Q: The target is a tetratricopeptide repeat protein from Cytophagales, possibly a single domain of it: MSNLSRIDLLKQFVKDEPDNPFNLYALALEYQNTDVGQAVRYFDQLLAQHPEYLPTYFHAAALQAELEAIEKAQVIYKAGIELATAQNDQHSLRELKNAYQNFLFENDLED

The starting design is an 87-residue minibinder: SNLEEFAERVVEIAREALRTGKPEEYRRYAERIIRIAKELGVSSREALRVLRRVAWRLTEAPPTGPEAGEILKEFLFVVAEVAEESQ

Predicted complex (target, then binder):
């Protein structure tokens, strides 16, 4: 399935279920390497409309860090860590903490 | 409901597929999922909707963290392909 066909399918999923965070998340992931602006837009929509959707945080923070939006990336990482803790999701918590530590190191930050 | 029974039956099948770490194995699991949908009178559109609804339940299985979303997305595309072929 070509990338264009994949975007079209994911857009159909959004049309079918506009309030399902997985659809926006999958779109953001698909765009992340082809249209960074759209990826940011869908991640921002996820954070605003589905703040409890834990999978967003790792990817959204990492993309903002790559774009040199360092303050925004740090806010998103910390919010994701708090959410993973509240949800008792140990796997996601370890992933987010590791990513956050690497982010701090790469940007000469301390927390 | 038939959708609830469908969901409960296919979550573990999807987890098994993801645990293989082998995309060439995904089709076999997708075929089982679509067969169950047909047995229960669940349309392909409804089946894909249910899988998207339970997607975060599937992410607790390996593979590792940041790649899980990509792998779920890839599996879902294989299910969509099988569903289209079975119409």

Where do they meet?

A: The binder's helix 3 faces the target's acidic D16 and E17 and aromatic F13, F22 and Y53. Helix 4 also lies against F13 and F22, and extends to target R6, L9, L10, A26 and E30. The loop between these helices reaches target F58, H59 and E95. All structures and binding effects here are computed, not measured, and would need confirming by experiment.

Q: In the binder's helix 4, E70 grazes target L29 and Q32, E74 forms a salt bridge with R6, and F77 rests on M1, R6, L9 and L10. Would E70→M/E74→W/F77→D make the binder better?

A: Probably not; it looks far worse, with no reliable binding pose predicted. Losing a salt bridge and placing a charge against leucines could both hurt, but this trial cannot separate the mutations.

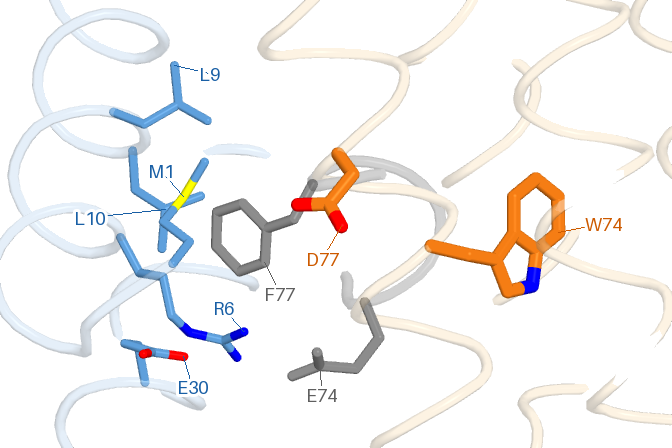
Binder F77→D/E74→W laid onto the earlier pose, with old side chains gray, new ones orange, and target M1, R6, L9, L10 and E30 blue. Throughout, dashed lines are the polar contacts of just the one model drawn; the description keeps to bonds found in a majority of the models.

Q: Binder L72, in helix 4, touches target F22. Rank L72→F against the running best, still the starting design: which binds more strongly?

A: Neither; the predictions look equivalent, so L72 stays. Phenylalanine also meets F22, while binder R53 loses its packing against E17. The larger hydrophobic group seems to add little.

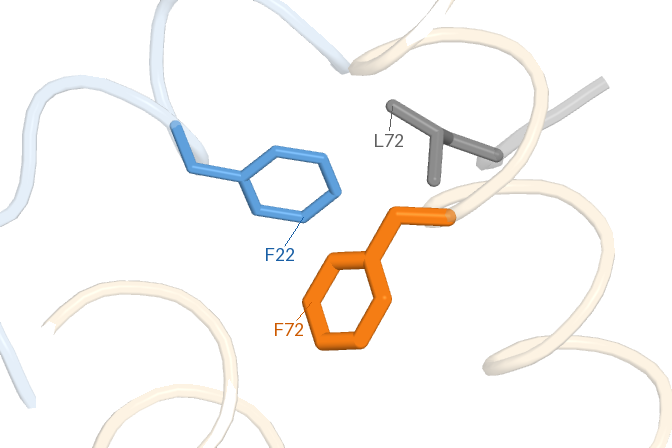
Binder L72→F beside target F22.

Q: Binder P66, in the loop, lies against target F58 and E95 and makes a backbone hydrogen bond to H59. Does the P66→K variant still hold onto the target as well as before?

A: Yes, and it is predicted to hold even better, so it becomes the running best. K66 keeps only the F58 contact. However, binder W56 now meets target Y25 and trades packing against Y53 for a hydrogen bond, and binder T64 reaches L54. Removing the rigid proline may let nearby residues settle more favorably.

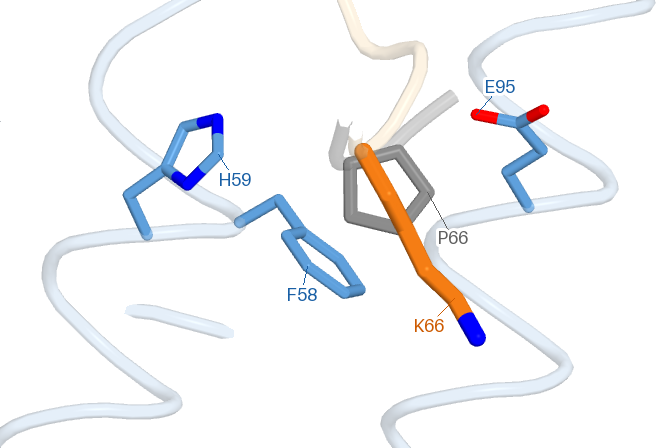
Binder P66→K with target F58, H59 and E95.

Q: Binder R52, in helix 3, lies against target F13 and F22, forms salt bridges with D16 and E17, and hydrogen-bonds to N23. Binder P62, in the loop, touches target H91, and binder E70 touches L29. Does the binder bind better with R52→Y/P62→A/E70→Y?

A: No, it is predicted to be far worse, and no convincing complex emerges. Tyrosine cannot replace arginine's salt bridges, a plausible cause, though the other mutations may contribute.

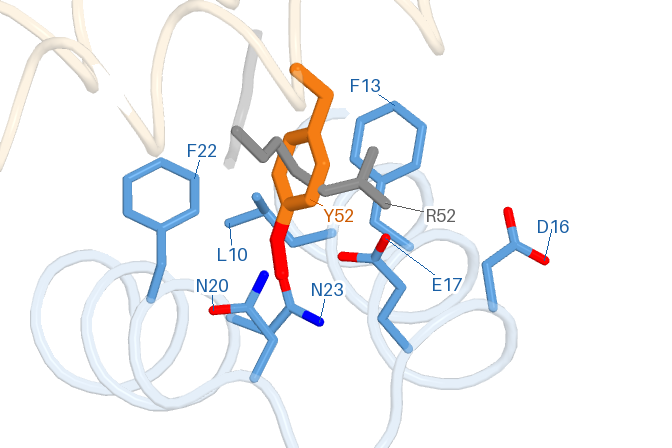
Binder R52→Y with target F13, D16, E17, F22 and N23.

Q: Next to R52, binder R53 pairs with target E17, while binder L76 in helix 4 touches F22. Is it true that R52→Y/R53→L/L76→M would leave binding unaffected?

A: No, predicted binding drops sharply, leaving no dependable pose. Removing two positive charges opposite the target's acidic patch is a likely reason; the methionine's own effect is unknown.

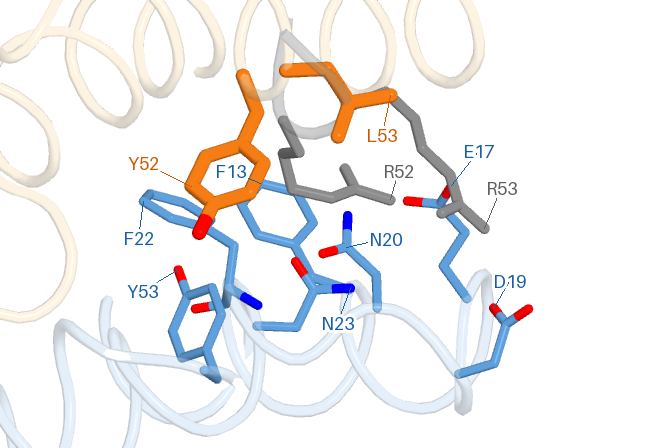
Binder R52→Y/R53→L laid onto the earlier pose, near target F13, E17, D19, N20, F22 and N23.

Q: Binder R52 spans the acidic and aromatic patches, E70 meets target L29, and F77 covers target R6, L9 and L10. Hypothetically, would R52→G/E70→N/F77→L make binding worse or better?

A: Far worse, by prediction. G52 makes just a backbone hydrogen bond to target N20, N70 only brushes L29 and H59, and binder W56 loses Y25 and its bond to Y53. L77 keeps the phenylalanine's partners, so suspicion falls mainly on the missing arginine side chain.

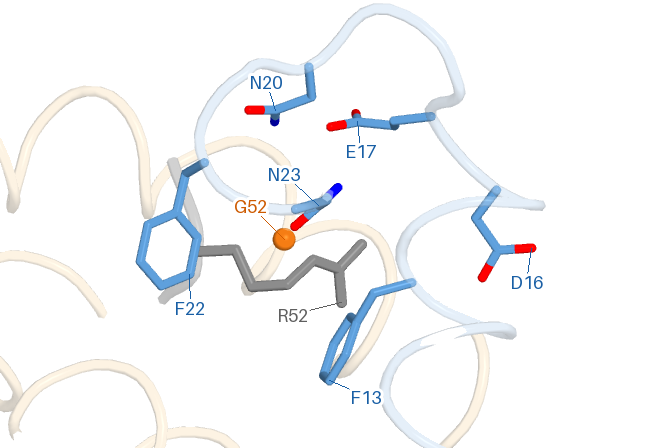
Binder R52→G with target F13, D16, E17, N20, F22 and N23.

Q: Would F77→N alone, changing the binder residue over target R6, L9 and L10, make the binder better?

A: Probably not; it looks far worse, and the binder cannot be placed with confidence. A small polar amide presumably makes a poor cover for the two leucines.

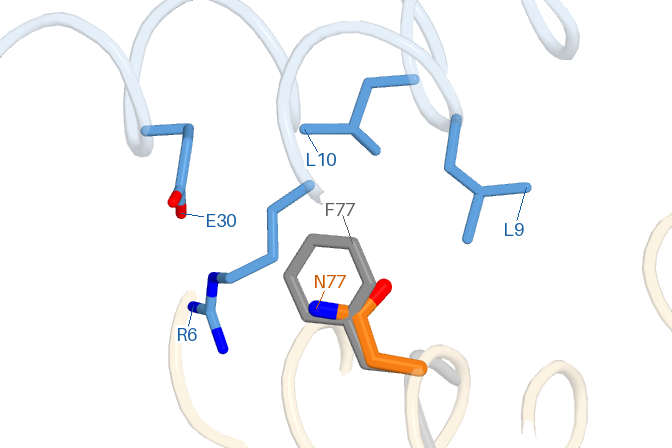
Binder F77→N laid onto the earlier pose, near target R6, L9, L10 and E30.

Q: Binder R53 pairs with target E17, and A55, on the same helix, touches target F22. Binder E74 pairs with R6 but sits near the like-charged E30. Rank R53→L/A55→I/E74→K against the running best: which binds more strongly?

A: The running best, by a wide predicted margin; the variant has no trustworthy pose. It gives up two salt bridges, puts lysine near target R6 and may crowd F22, any of which could matter.

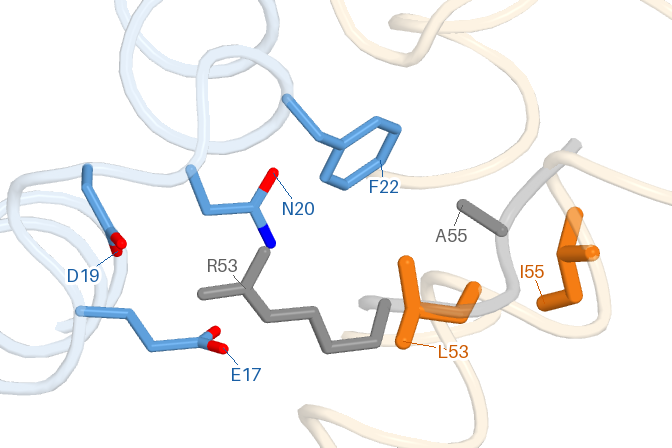
Binder R53→L/A55→I laid onto the earlier pose, near target E17, D19, N20 and F22.

Q: Binder E4, in helix 1, has no lasting contact with the target. Does the E4→D variant hold on as well as before?

A: Yes, about as well in the prediction, and it is not adopted. Aspartate keeps the charge and likewise stays off the interface.

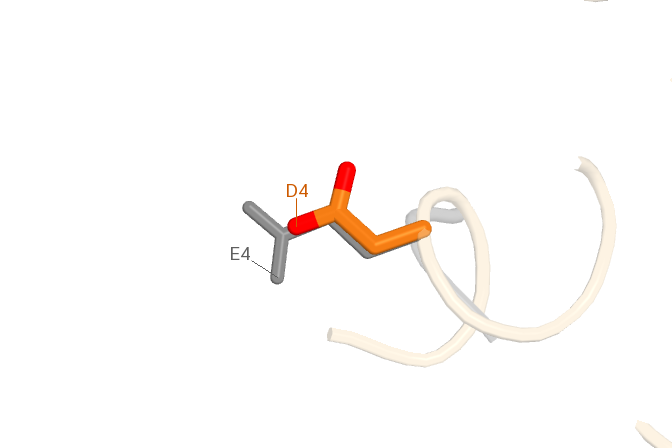
Binder E4→D, with no target residue close enough to draw.

Q: Binder A61 is in the loop, also without a consistent target partner. Does the binder bind better with A61→E?

A: No, predicted binding is about the same, so A61 remains. The glutamate finds no partner either, which probably explains why its charge matters little.

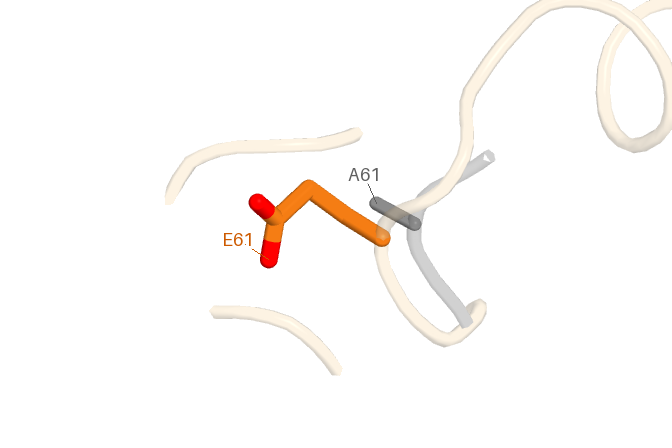
Binder A61→E, with no target residue near enough to show.

Q: Binder R45, in helix 3, pairs with target D16, as R52 does with D16 and E17. Binder A80, in helix 4, grazes L9. Is it true that R45→L/R52→Y/A80→G would leave binding unaffected?

A: No, computed binding falls steeply, and the pose shifts. L45 meets target F13, Y52 lies against L10, F13 and F22 with a backbone bond to N20, and G80 skims M1. Binder W56 loses Y25 and its bond to Y53. The new hydrophobic contacts apparently cannot make up for the lost interactions.

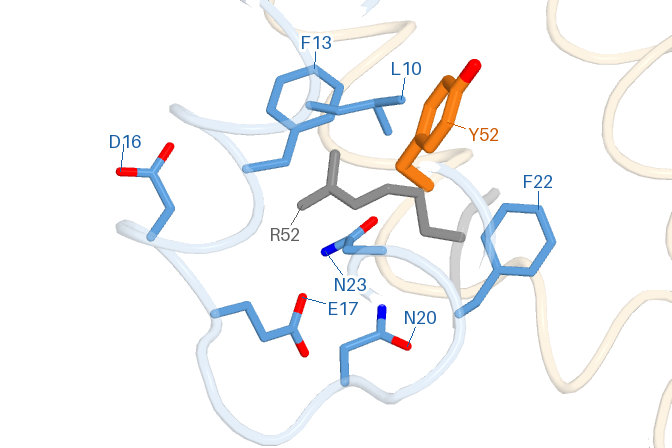
Binder R52→Y among target L10, F13, D16, E17, N20, F22 and N23.

Q: Binder W56, in helix 3, touches target F22, Y25 and P55 and hydrogen-bonds to Y53. Hypothetically, would W56→F make binding worse or better?

A: Worse, according to the prediction. F56 retains Y25 and P55 but loses F22 and the hydrogen bond. Tryptophan's larger ring and its NH donor both probably help here.

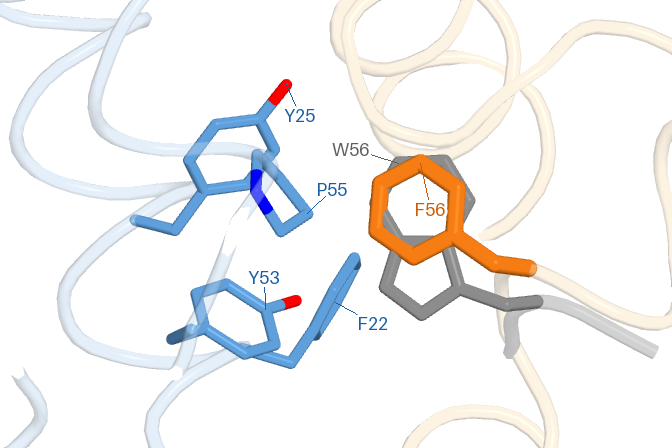
Binder W56→F with target F22, Y25, Y53 and P55.

Q: Binder R45 both lies against target D16 and forms a salt bridge with it. Would R45→L by itself make the binder better?

A: Probably not; it looks far worse, with no well-defined complex predicted. As a lone mutation, it suggests that this charge pair is an important anchor that leucine cannot supply.

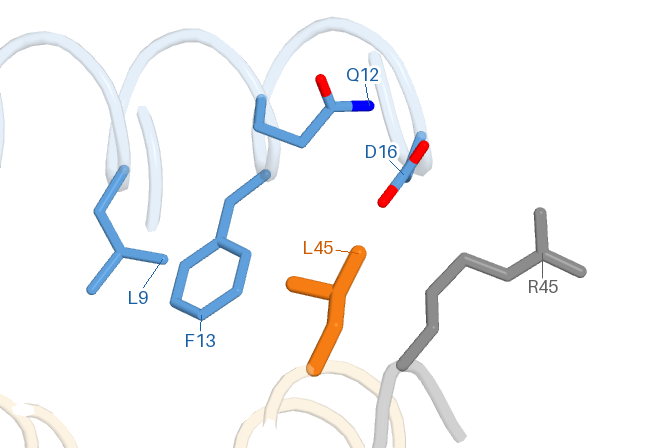
Binder R45→L with target L9, Q12, F13 and D16.

Q: Binder R49, in helix 3, pairs with target D16 and touches E17. Binder E74 pairs with R6, and F77 covers target R6, L9 and L10. How does R49→K/E74→D/F77→L rank against the running best?

A: They look equivalent in predicted binding, so the running best stands. K49 still touches E17, D74 still pairs with R6, and L77 covers the same patch. Binder positions 49 and 52 lose their bridges to D16, while L76 and A80 gain target F13. Preserving charge and hydrophobic character seems sufficient here.

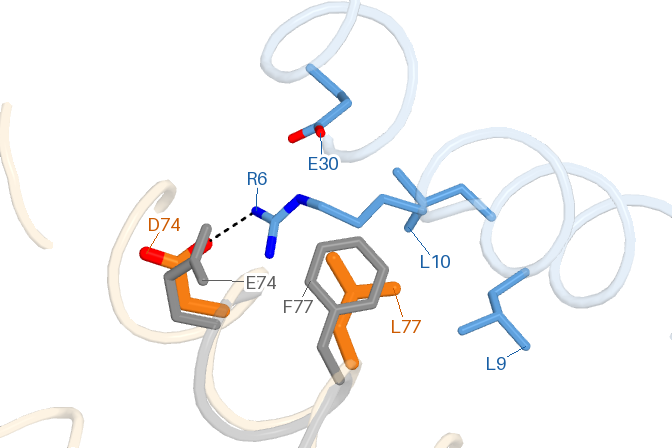
Binder F77→L/E74→D with target R6, L9, L10 and E30.

Q: Take binder R49 and F77 again, with those same partners, plus L72, which touches target F22. Does the R49→H/L72→R/F77→I variant hold on as well as before?

A: No, it is predicted to hold far less well. H49 keeps E17 and R72 keeps F22, but I77 misses L9, and binder R52 loses its bond to N23. A charge beside F22 or the poorer fit of isoleucine could be responsible; the contacts do not single out a cause.

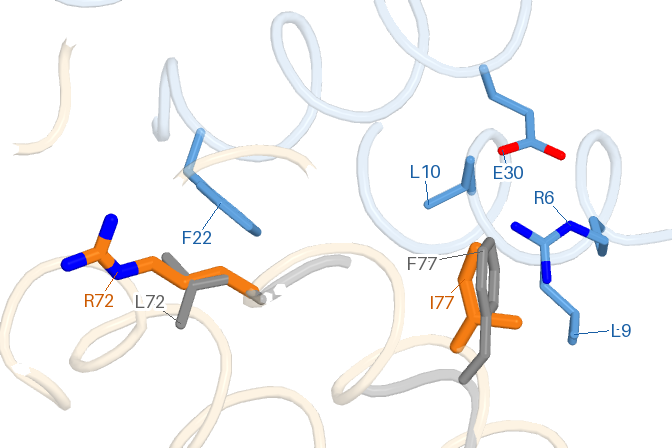
Binder F77→I/L72→R with target R6, L9, L10, F22 and E30.

Q: Binder L76 rests against target F22. Does the binder bind better with L76→F?

A: No, the prediction is far worse. F76 touches both F13 and F22, yet binder R49 and R52 lose their bridges to D16, and W56 loses target Y25. The bulkier ring may disturb the fit of neighboring helix 3, though these changes do not clearly explain so large a drop.

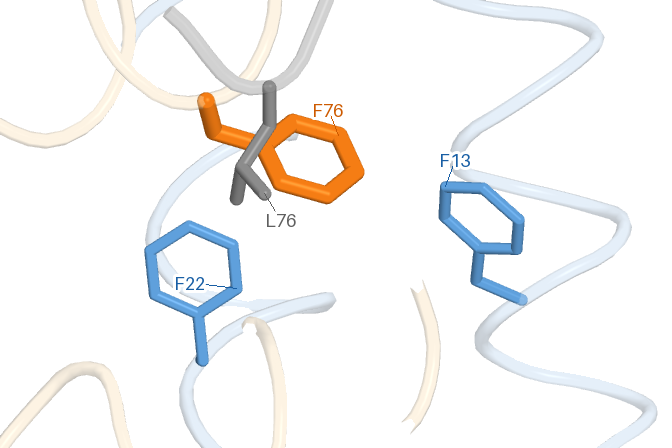
Binder L76→F with target F13 and F22.

Q: In the binder's loop, P63 touches target P55, while T64 touches target L54, S92 and L96 and hydrogen-bonds to S92 and E95. Binder K73, in helix 4, meets A26 and pairs with E30, close to the like-charged R6. Is it true that P63→G/T64→P/K73→R would leave binding unaffected?

A: No, predicted binding rises, and this becomes the running best. G63 makes a backbone hydrogen bond to target D89, while P64 has no steady partner. R73 keeps A26 and the E30 bridge, and adds packing against L29 and a hydrogen bond to its backbone. Binder W56 gains target N20 and P21; binder R52 gains a backbone bond to N20 but leaves F22, and both it and R49 lose their D16 bridges. A reshaped loop and arginine's longer reach may both help, but neither can be credited alone.

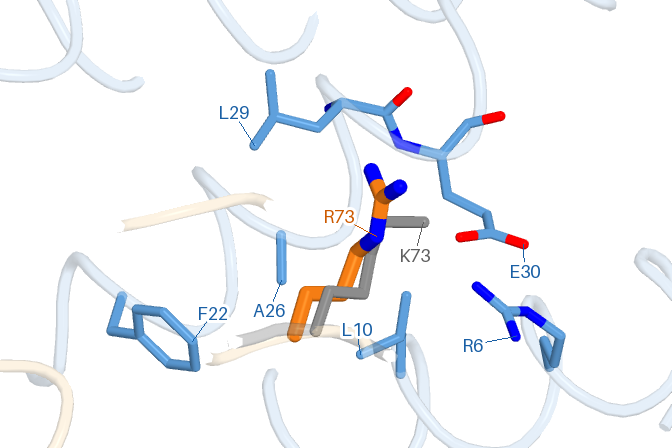
Binder K73→R with target R6, L10, F22, A26, L29 and E30.

Q: Binder R49 now only brushes target E17. Hypothetically, would R49→K make binding worse or better?

A: Neither, in the prediction, so R49 is kept. Lysine lies against E17 and preserves the charge, which seems enough for this peripheral contact.

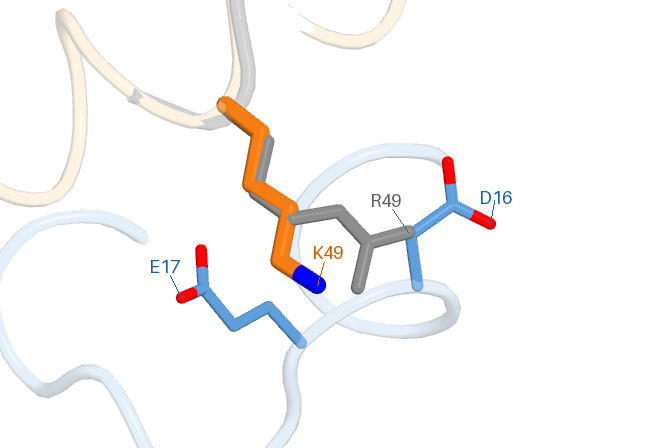
Binder R49→K with target D16 and E17.

Q: Binder R52 now touches target F13, pairs with E17 and hydrogen-bonds to N20 and N23. Binder L72 meets F22, and binder E74 pairs with R6 near E30. Would R52→K/L72→V/E74→K make the binder better?

A: Probably not; it looks far worse, with no credible pose predicted. K52 may miss arginine's spread of hydrogen bonds, V72 may fall short of F22, and K74 may repel R6. Their shares cannot be separated.

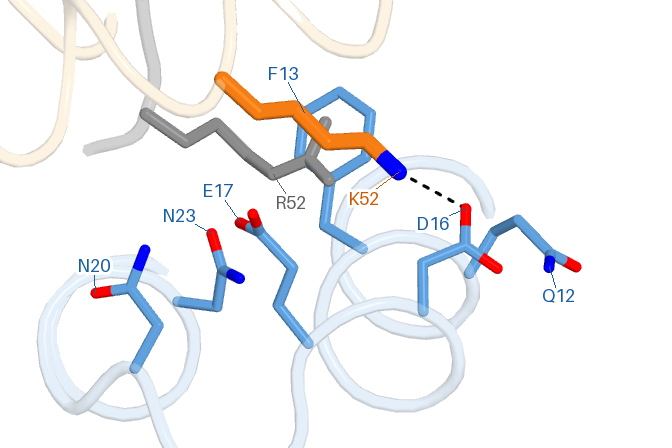
Binder R52→K with target Q12, F13, D16, E17, N20 and N23.

Q: Which design comes out best overall?

A: The one carrying P63→G/T64→P/P66→K/K73→R: SNLEEFAERVVEIAREALRTGKPEEYRRYAERIIRIAKELGVSSREALRVLRRVAWRLTEAPGPGKEAGEILREFLFVVAEVAEESQ

It is predicted to bind far better than the start, with a confidently modelled interface. Here its K66 touches target F58, forms a salt bridge with E95, and makes backbone hydrogen bonds to H59 and E95.

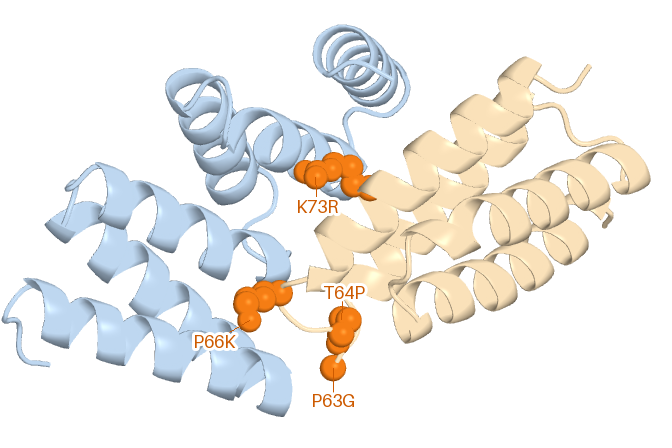
The final complex, with the target pale blue, the binder pale orange, and side chains that differ from the start as orange spheres.

Q: What does this target want from a binder?

A: The predictions favor positive charge along binder helix 3, with R45 facing target D16, and R52 and R53 facing target E17. The evidence is clearest for R45, since the other two change only alongside further mutations. Position 49 accepts lysine, and position 56 prefers tryptophan to phenylalanine beside target Y53.

On helix 4, they favor hydrophobic side chains of suitable size: leucine or phenylalanine at 72 against target F22, leucine at 76 by F13, and phenylalanine or probably leucine at 77 over L9 and L10. Alongside these sit an acidic residue at 74 for target R6 and a basic one at 73 for E30. In the loop, lysine is favored over proline at 66, while G63 and P64 are favored as a set with R73.

They argue against removing the anchoring arginines, putting a polar residue at 77 or an aromatic ring at 76, and, less certainly, reversing the charge at 74.